Side-chain changes in a minibinder against a transcriptional regulator

The binder covers a mostly helical surface of its target, a transcriptional regulator with an effector binding domain. Nonpolar side chains lie among acidic and basic ones there, with loops alongside. The binder is a helical chain of 74 residues. Every structure and binding effect described here is computed rather than measured.

Target sequence: MRGKLRKHDQAQFAQSGGTGEELMTLKPPTLLDYDRRIARVLEWLAANPDREPSLEALAEVAAFSPCHFHRIYRALTGETPAATLARMRLQRAAAELLRTEQPMERVARQAGYGSVAAFTRAFRAAHGVPPASYRRQGGISRLRPTTATEMTMFDVTLSDMPPLRLAVTRHTGPYMEIGRAFERMEPWGKARGLLGPETRFFGLYYDDPHSVPAAQLRADAGFTLASDATVEGEDPRLLELPATQTASIVFKGPYAELEQAYDWLYRQWLPQSGREPAALPAMEEYLNDCRALPPSEWLTRIIVPLKEAA

Starting binder sequence: MTIDEFIEEFSEANRGYIRMLRRSEAFRRMSPIGKRRYLLRLLIDLYFAYGEAAAGLSFFDVYERVLRRYADLL

Structure prediction before any mutation:
């Protein structure tokens, strides 16, 4: 008995028909009230992630008839309620794939799919890779080359970077494992009172992964120091970077996908820019906490030091 | 988490994207409702990403705060 509910519909709702043009002519106070009703649906979905609501149930939450609800929801959100729920479930599934070792059958069921095959198709459509590959590769989303090229519209920022003082530890090995170095640095910094709200986190990458064996790749992982802070010892150590001109890109997405921004910068932007990289490593600034967010929301500033233009 | 904390996380998580949108010709040509839809989509994604931590927050109050915070973009 799916969604059979005795609706006490108001005749005026049925008469209005709820066209998109009628919604567009509504006064601001009425539109704000519609925003409130749609927000109730979103709150309900967030509180009930494992439920399978009918359109009628969601319309009741919003206090709209089903005819009006669907059109209003699309007008305000740009998508259907089913599409929102599917996106929510796939985003949670992507985080689950990276956070746990749960069997694919369970991940698919928790995302609302009746089979691994159905989940795999939906996940691939959203992320460009199968979910098993996504888990294995640490969150790499692979769109087809044509789509990826069309989506790589990066804004390059040219700026003067001031001198930086960093506390760093050496990471030797695959760059995708640099998180272990940051996991050592955080307790070390906390124990010494070196971390605060203004602390910025950096990775410095000294080698080209395409030309150096993975076990020999060199990087430094660390964070900025206050002007009066000192670091004694050889590891972790103080690293001072000179003021330099930089080109930077802010990339949103999994760390495994950073290569598309690097590829675009080095292959397309730099040759046409009239600029040349300085004799300093490429750097990454980690702008938000990957432990608190799904990979699609991670923010990384890619920074390439430049020779002075002259 | 508090609503102020969530708004700060939204601003931090989307700072680069918001800056890019300010410079985008395609975004500038969007209708006011189209621009609001784009912000709404970013907000929905973060709200669901926080899950249980955000479940006690009124989504409408958060949305209203986002609209005020980015009024110059709209």
């Amino acid at each position: 008995m799916r969604g059979k509910l005795r609706k006490h519909d108001q005749a005026q709702f049925a008469q209005s028909g709820g066209t998109g043009e009628e919604l567009m002519t509504l006064k601001p106070p009425t539109l704000l009230d519609y925003d409130r009703r749609i927000a109730r649906v979103l709150e309900w979905l967030a509180a009930n992630p494992d439920r399978e609501p009918s359109l009628e149930a969601l319309a009741e939450v919003a206090a709209f008839s089903p005819c009006h609800f669907h059109r209003i929801y699309r007008a305000l959100t740009g998508e259907t309620p089913a599409a929102t729920l599917a996106r929510m479930r796939l985003q949670r599934a992507a985080a689950e794939l990276l956070r746990t070792e749960q069997p694919m059958e369970r991940v698919a069921r928790q995302a609302g799919y009746g089979s691994v095959a159905a989940f795999t198709r939906a996940f691939r459509a959203a992320h460009g890779v199968p979910p098993a590959s996504y888990r294995r590769q640490g969150g790499i989303s692979r769109l087809r080359p044509t789509t990826a090229t069309e989506m790589t519209m990066f804004d390059v920022t040219l700026s003067d970077m001031p001198p930086l003082r960093l506390a760093v530890t050496r990471h030797t090995g695959p760059y995708m494992e640099i998180g272990r170095a940051f996991e050592r640095m955080e307790p070390w910094g906390k124990a010494r009172g070196l971390l605060g709200p203004e602390t910025r986190f950096f990775g410095l990458y000294y080698d080209d992964p395409h030309s150096v064996p993975a076990a020999q790749l060199r990087a430094d992982a660390g964070f900025t120091l206050a002007s009066d802070a000192t670091v004694e010892g050889e590891d972790p150590r103080l690293l001072e970077l000179p003021a330099t001109q930089t080109a930077s890109i802010v990339f949103k997405g999994p760390y495994a996908e950073l290569e598309q921004a690097y590829d675009w910068l080095y292959r397309q932007w730099l040759p046409q820019s009239g600029r040349e990289p300085a004799a300093l490593p490429a750097m990454e600034e980690y702008l938000n906490d990957c432990r608190a967010l799904p990979p699609s929301e991670w923010l990384t500033r890619i920074i390439v030091p430049l020779k002075e233009a002259a | 988490m508090t609503i102020d904390e969530f708004i700060e996380e939204f601003s931090e998580a989307n700072r680069g994207y918001i800056r890019m949108l300010r410079r985008s010709e395609a975004f500038r040509r969007m209708s006011p409702i189209g621009k609001r839809r784009y912000l709404l989509r970013l907000l929905i994604d973060l709200y669901f990403a926080y899950g249980e931590a955000a479940a006690g927050l009124s989504f409408f109050d958060v949305y209203e705060r986002v609209l005020r915070r980015y009024a110059d973009l709209l």

Each trial changes the binder and is compared with the incumbent, the best design up to that point.

1. Is a variant with glutamate in place of Tyr38 and alanine in place of Tyr50 worth pursuing? Both tyrosines sit in helix 3, and neither keeps steady contact with the target. Result: Yes, it is predicted to bind better, and both changes carry forward. Glu38 grazes target Thr147, Ala50 makes no lasting contact, and binder Arg37 loses its hydrogen bond to the backbone of target Ala75. These contacts do not explain the gain, and neither change can be credited alone.

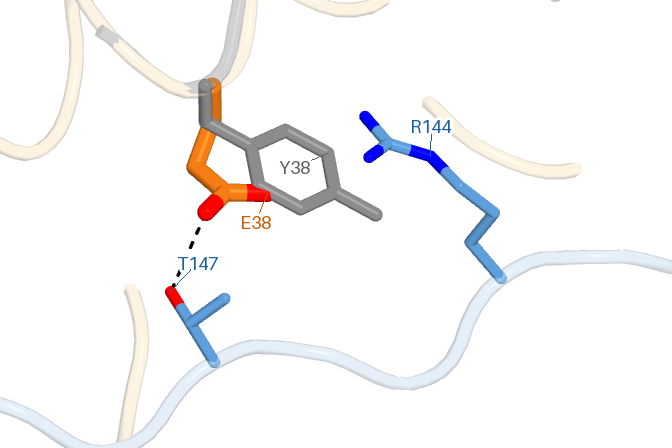
Glutamate (new, orange) in place of Tyr38 (old, gray) near target Arg144 and Thr147 (blue), with the old binder laid onto the new pose. In every panel, a dashed line is a polar contact in that particular model; the discussion ignores those that don't recur across predictions.

2. What do aspartate in place of Gly16 and leucine in place of Asp45 do to the interaction? Gly16, in helix 1, has no steady partner, while Asp45, in helix 3, forms a salt bridge with target Arg87. Result: They loosen the predicted interaction greatly, and the incumbent stays. Leu45 rests against target Arg87 and Gln91 but cannot pair with a charge, and Asp16 finds no partner. The salt bridge from binder Arg36 to target Asp35 also disappears. Lost charge pairing is a plausible cause, though this trial cannot separate the changes.

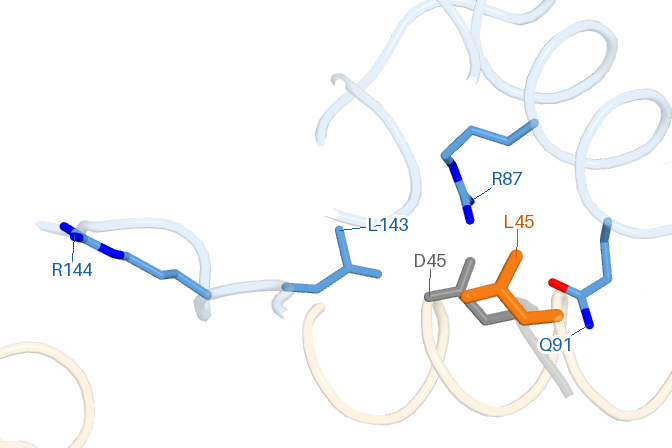
Leucine in place of Asp45, with target Arg87, Gln91, Leu143 and Arg144.

3. What is the likely effect of tryptophan in place of Asp45, the partner of target Arg87, as the only change? Result: Likely a large loss in binding, so the incumbent remains. The variant cannot be placed reliably on the target. A bulky, uncharged ring is presumably a poor substitute for a small carboxylate beside an arginine.

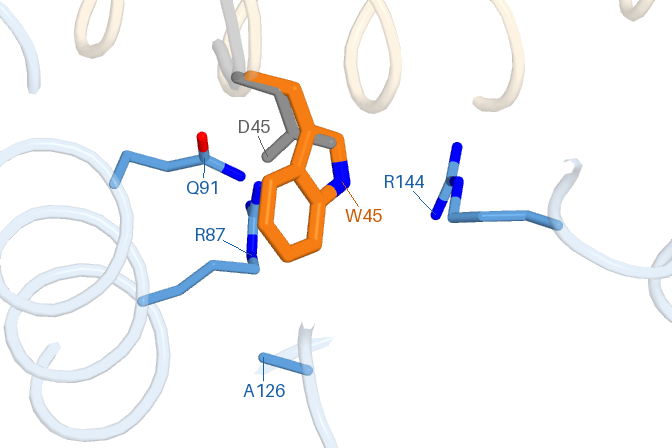
Tryptophan in place of Asp45, laid onto the earlier design's pose, with target Arg87, Gln91, Ala126 and Arg144.

4. Is the binder improved by lysine in place of Ser58? This loop serine makes a hydrogen bond to target Glu43. Result: It appears not; predicted binding is about the same, and the change is set aside. Lys58 only brushes target Glu43, forming no salt bridge, while binder Ile44 gains contact with target Thr77. The serine's hydrogen bond seems dispensable, or its loss is offset.

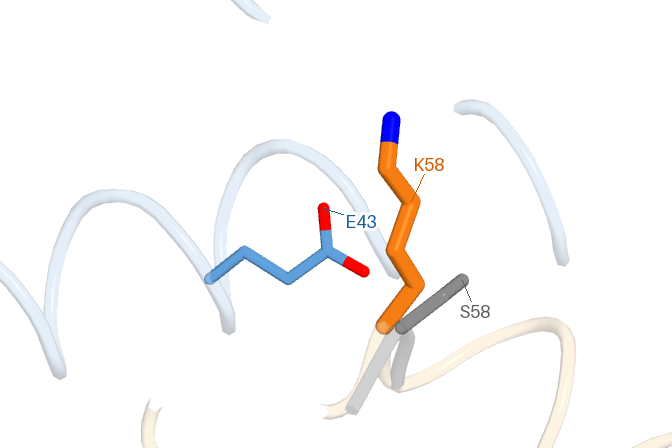
Lysine in place of Ser58, with target Glu43.

5. Would valine in place of Ile33 and arginine in place of Phe60 be a step backward? Ile33, in helix 3, lies against target Leu31, Arg267, Gln268 and Gln272. Phe60, in helix 4, nestles among target Leu32, Asp35, Arg36 and Ala39. Result: Yes, predicted binding worsens sharply, and neither change is kept. No dependable arrangement of the complex emerges. Valine offers less nonpolar surface, and arginine would bring a positive charge near target Arg36, so either could be responsible.

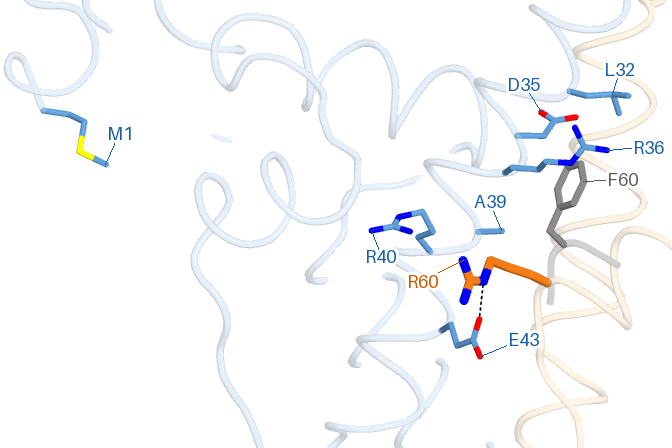
Arginine in place of Phe60, with target residues including Leu32, Asp35, Arg36 and Ala39.

6. Is glutamine in place of Glu64 worth pursuing? This helix 4 glutamate lightly touches target Leu32. Result: Yes, the variant is predicted to bind better and becomes the incumbent. Gln64 makes only glancing contact with target Leu32 and Asp35. Glutamine keeps roughly the shape of glutamate without the charge, so the gain may come from less repulsion near that aspartate.

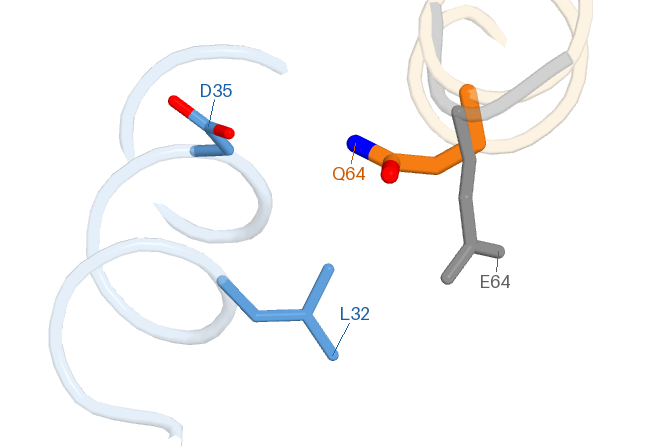
Glutamine in place of Glu64, with target Leu32 and Asp35.

7. What does lysine in place of Tyr63 do to the interaction? The tyrosine, in helix 4, leans on target Asp35. Result: It loosens the modelled interaction greatly, and the tyrosine stays. Lys63 forms a salt bridge with target Asp35, but binder Arg36 loses its own bridge to that residue, and binder Ile33 and Arg36 both leave target Leu31. The new pair seems to displace an existing one at the cost of packing.

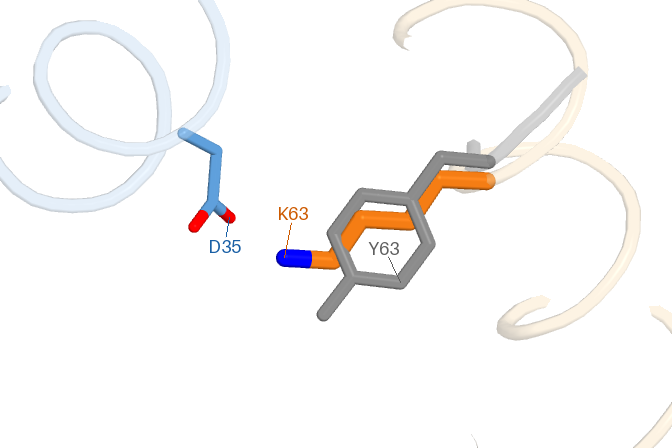
Lysine in place of Tyr63, with target Asp35.

8. What is the likely effect of tyrosine in place of Arg36 and valine in place of Ile44, both in helix 3? Arg36 bridges to target Asp35 and touches target Leu31, while Ile44 meets target Leu42. Result: Likely a large loss in binding, and the incumbent stands. The modelled placement is too uncertain to reveal contacts. Removing a salt bridge, shortening a nonpolar side chain, or both could account for the loss.

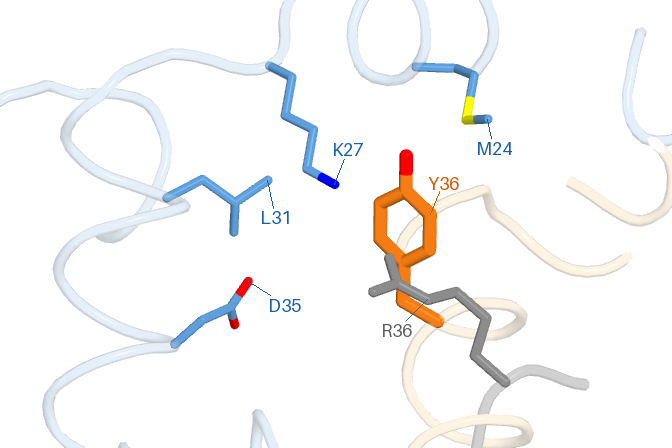
Tyrosine in place of binder Arg36, with target Met24, Lys27, Leu31 and Asp35.

9. Is the binder improved by aspartate in place of Gly16 alone? In this incumbent the glycine just reaches target Leu143. Result: It appears not; computed binding hardly moves, and the glycine is retained. Asp16 holds no steady contact. This suggests that the leucine at position 45 drives the loss in trial 2, although the incumbent differs.

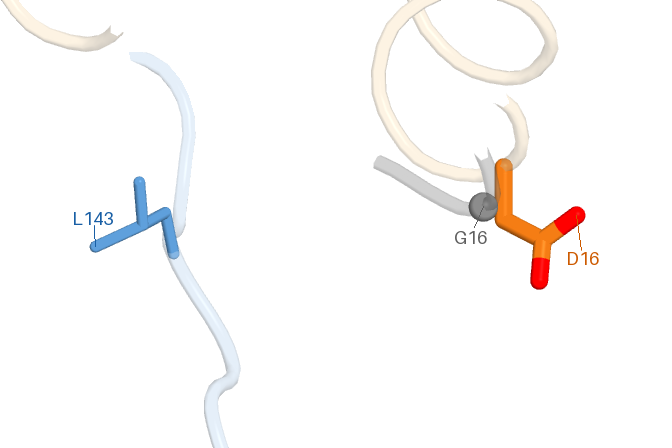
Aspartate in place of Gly16, with target Leu143.

10. Would alanine in place of Phe48 be a step backward? This helix 3 ring presses against target Leu42, Ala46, Thr84 and Met88. Result: No, it is a large step forward in predicted binding, and the variant becomes the incumbent. Ala48 keeps only the contact with target Met88, which binder Ile44 now reaches too. Binder Arg36 also comes close to the like-charged target Lys27. The ring may crowd this patch, with alanine letting the helix settle better, but the contacts alone do not explain so large a gain.

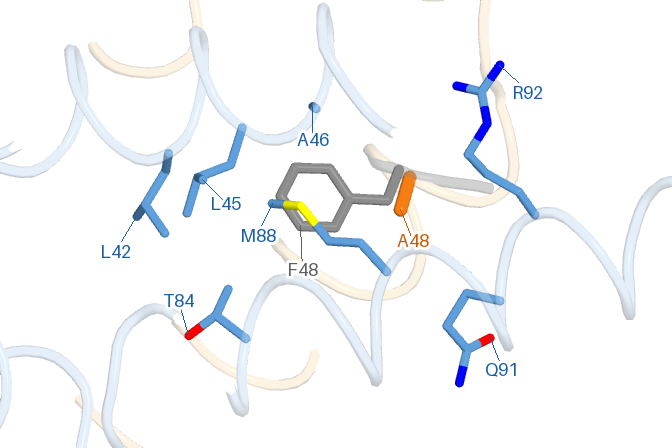
Alanine in place of Phe48, with target residues including Leu42, Ala46, Thr84 and Met88.

11. Is a variant with phenylalanine in place of Tyr47 and aspartate in place of Tyr63 worth pursuing? Tyr47, in helix 3, covers target Ala46, and Tyr63 rests on target Asp35. Result: No, it is predicted to bind worse and is dropped. Phe47 still covers target Ala46, but Asp63 has no steady contact, and the binder shifts, giving up packing against target Leu31, Leu76 and Arg267. Trading a ring for a negative charge near target Asp35 is the likelier cause, though it is not tested alone.

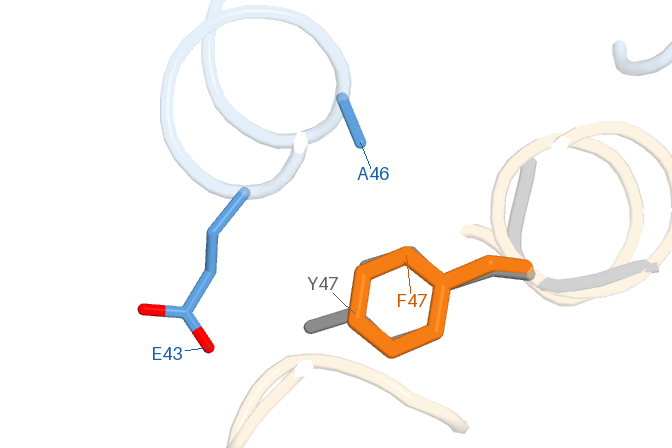
Phenylalanine in place of Tyr47, with target Glu43 and Ala46.

12. What do lysine in place of Leu21 and serine in place of Phe59 do to the interaction? Leu21, in helix 1, has no lasting target contact. Phe59, in helix 4, sits against target Ala39, Leu42 and Glu43, and its backbone makes a hydrogen bond to that glutamate. Result: They loosen the predicted interaction severely, leaving the incumbent in place. The variant has no trustworthy docked position. Small, polar serine probably cannot replace the ring's packing, though the lysine might also disturb the binder's fold.

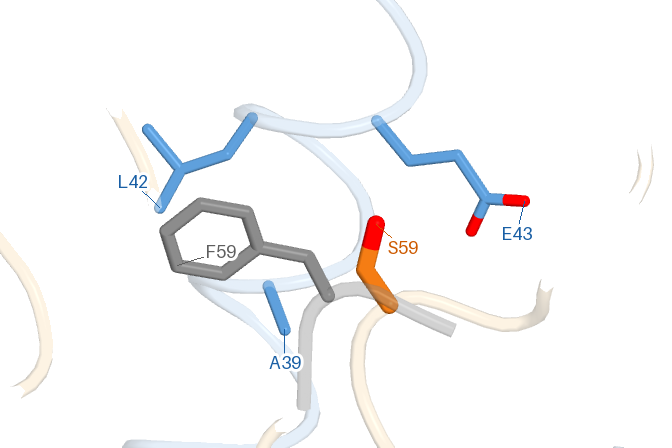
Serine in place of Phe59, with target Ala39, Leu42 and Glu43.

13. What is the likely effect of asparagine in place of Ala26 and glutamine in place of Asp45? Ala26, in helix 2, has no steady partner. Asp45 now bridges to target Arg87 and Arg144 and touches target Gln91. Result: Likely a loss in binding, so neither change carries forward. Gln45 lies against target Gln91 and Leu143 without either salt bridge, and Asn26 grazes target Ala148. A new hydrogen bond from binder Arg41 to the backbone of target Arg144 apparently does not compensate. The missing negative charge is the probable cause, as with leucine and tryptophan here.

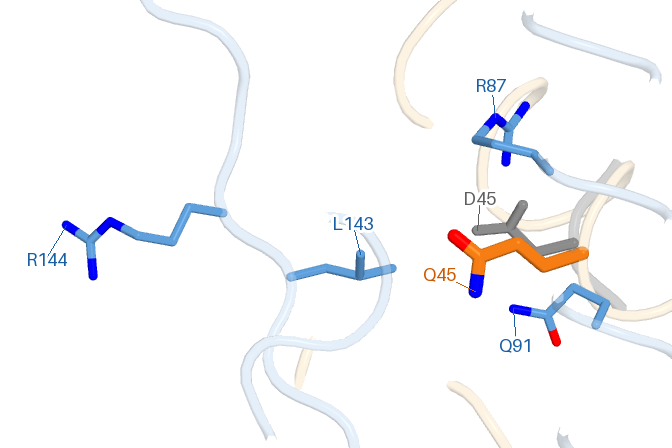
Glutamine in place of Asp45, with target Arg87, Gln91, Leu143 and Arg144.

14. Is the binder improved by glutamate in place of Ala26 and phenylalanine in place of Met30? Ala26 has no steady contact, and Met30, in a loop, rests on target Thr147. Result: It appears not; predicted binding is essentially level, and the incumbent stays. Glu26 finds no partner, and Phe30 meets the same threonine, which seems to accept either large nonpolar side chain.

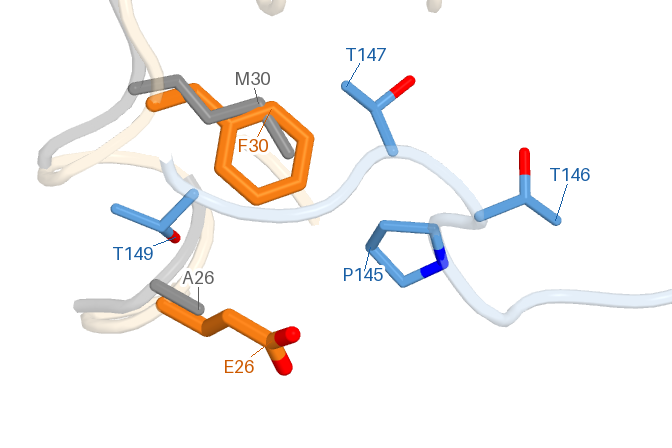
Phenylalanine in place of Met30 and glutamate in place of Ala26, with target Pro145, Thr146, Thr147 and Thr149.

15. Would methionine in place of Arg37 and glutamine in place of Glu38, both in helix 3, be a step backward? Arg37 makes a hydrogen bond to the backbone of target Ala75 and runs along target Leu76, Thr77 and Gly78, near the like-charged target Arg267. Glu38 has a hydrogen bond to target Thr147. Result: Yes, predicted binding worsens greatly, and both changes are discarded. The binder shifts, with Met37 against target Asp35, Leu76 and Thr77, and Gln38 bonded to target Thr146. The original hydrogen bonds may hold helix 3 in position, but their separate roles are unresolved.

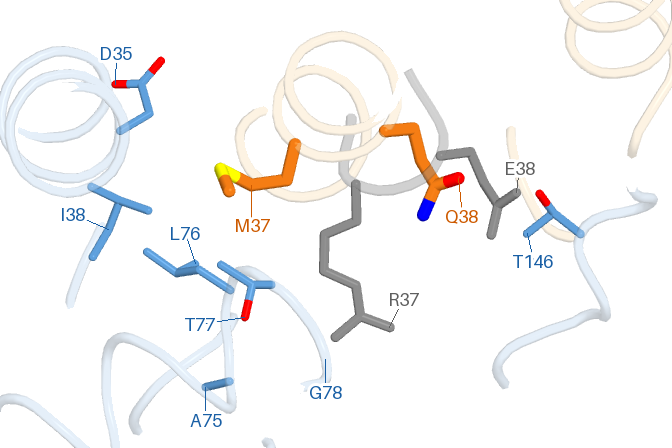
Methionine in place of Arg37 and glutamine in place of Glu38, with target residues including Asp35, Ala75, Leu76, Thr77 and Thr146.

The best design overall comes from trial 10 and is predicted to bind far better than the start. It has glutamate in place of Tyr38, alanine in place of both Phe48 and Tyr50, and glutamine in place of Glu64, and its interface is modelled with confidence.

Final binder sequence: MTIDEFIEEFSEANRGYIRMLRRSEAFRRMSPIGKRRELLRLLIDLYAAAGEAAAGLSFFDVYQRVLRRYADLL

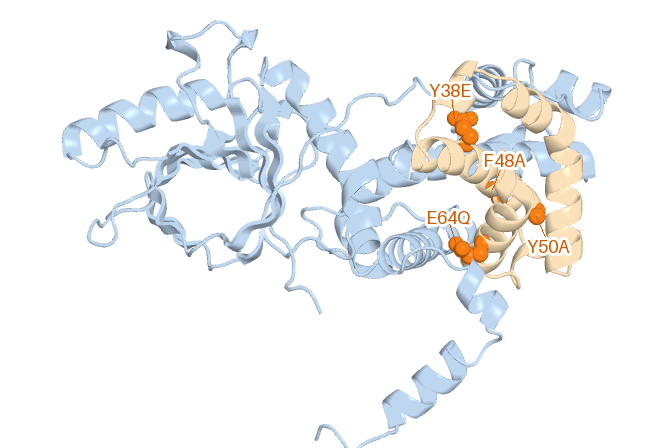
The whole final complex, with the target pale blue, the binder pale orange and the side chains that differ from the start as orange spheres.

What does this target want from a binder? The predictions favor an interface carried mainly by helices 3 and 4, with matched charges beside nonpolar packing. The clearest preference is for a negative charge at binder position 45, facing target Arg87 and Arg144. Tyrosine is favored at position 63, against target Asp35. The predictions also favor keeping the binder's Arg36 for its salt bridge, Arg37 and Glu38 for their hydrogen bonds, and Ile33, Ile44, Phe59 and Phe60 for packing, although that evidence comes from paired changes.

Small alanine is favored over phenylalanine at position 48, and neutral glutamine over glutamate at position 64. Positions 16, 26, 30 and 58 each accept a replacement with no predicted gain. The predictions argue against neutralizing position 45, putting a charge at position 63, or assuming that a larger side chain or a new salt bridge must tighten binding.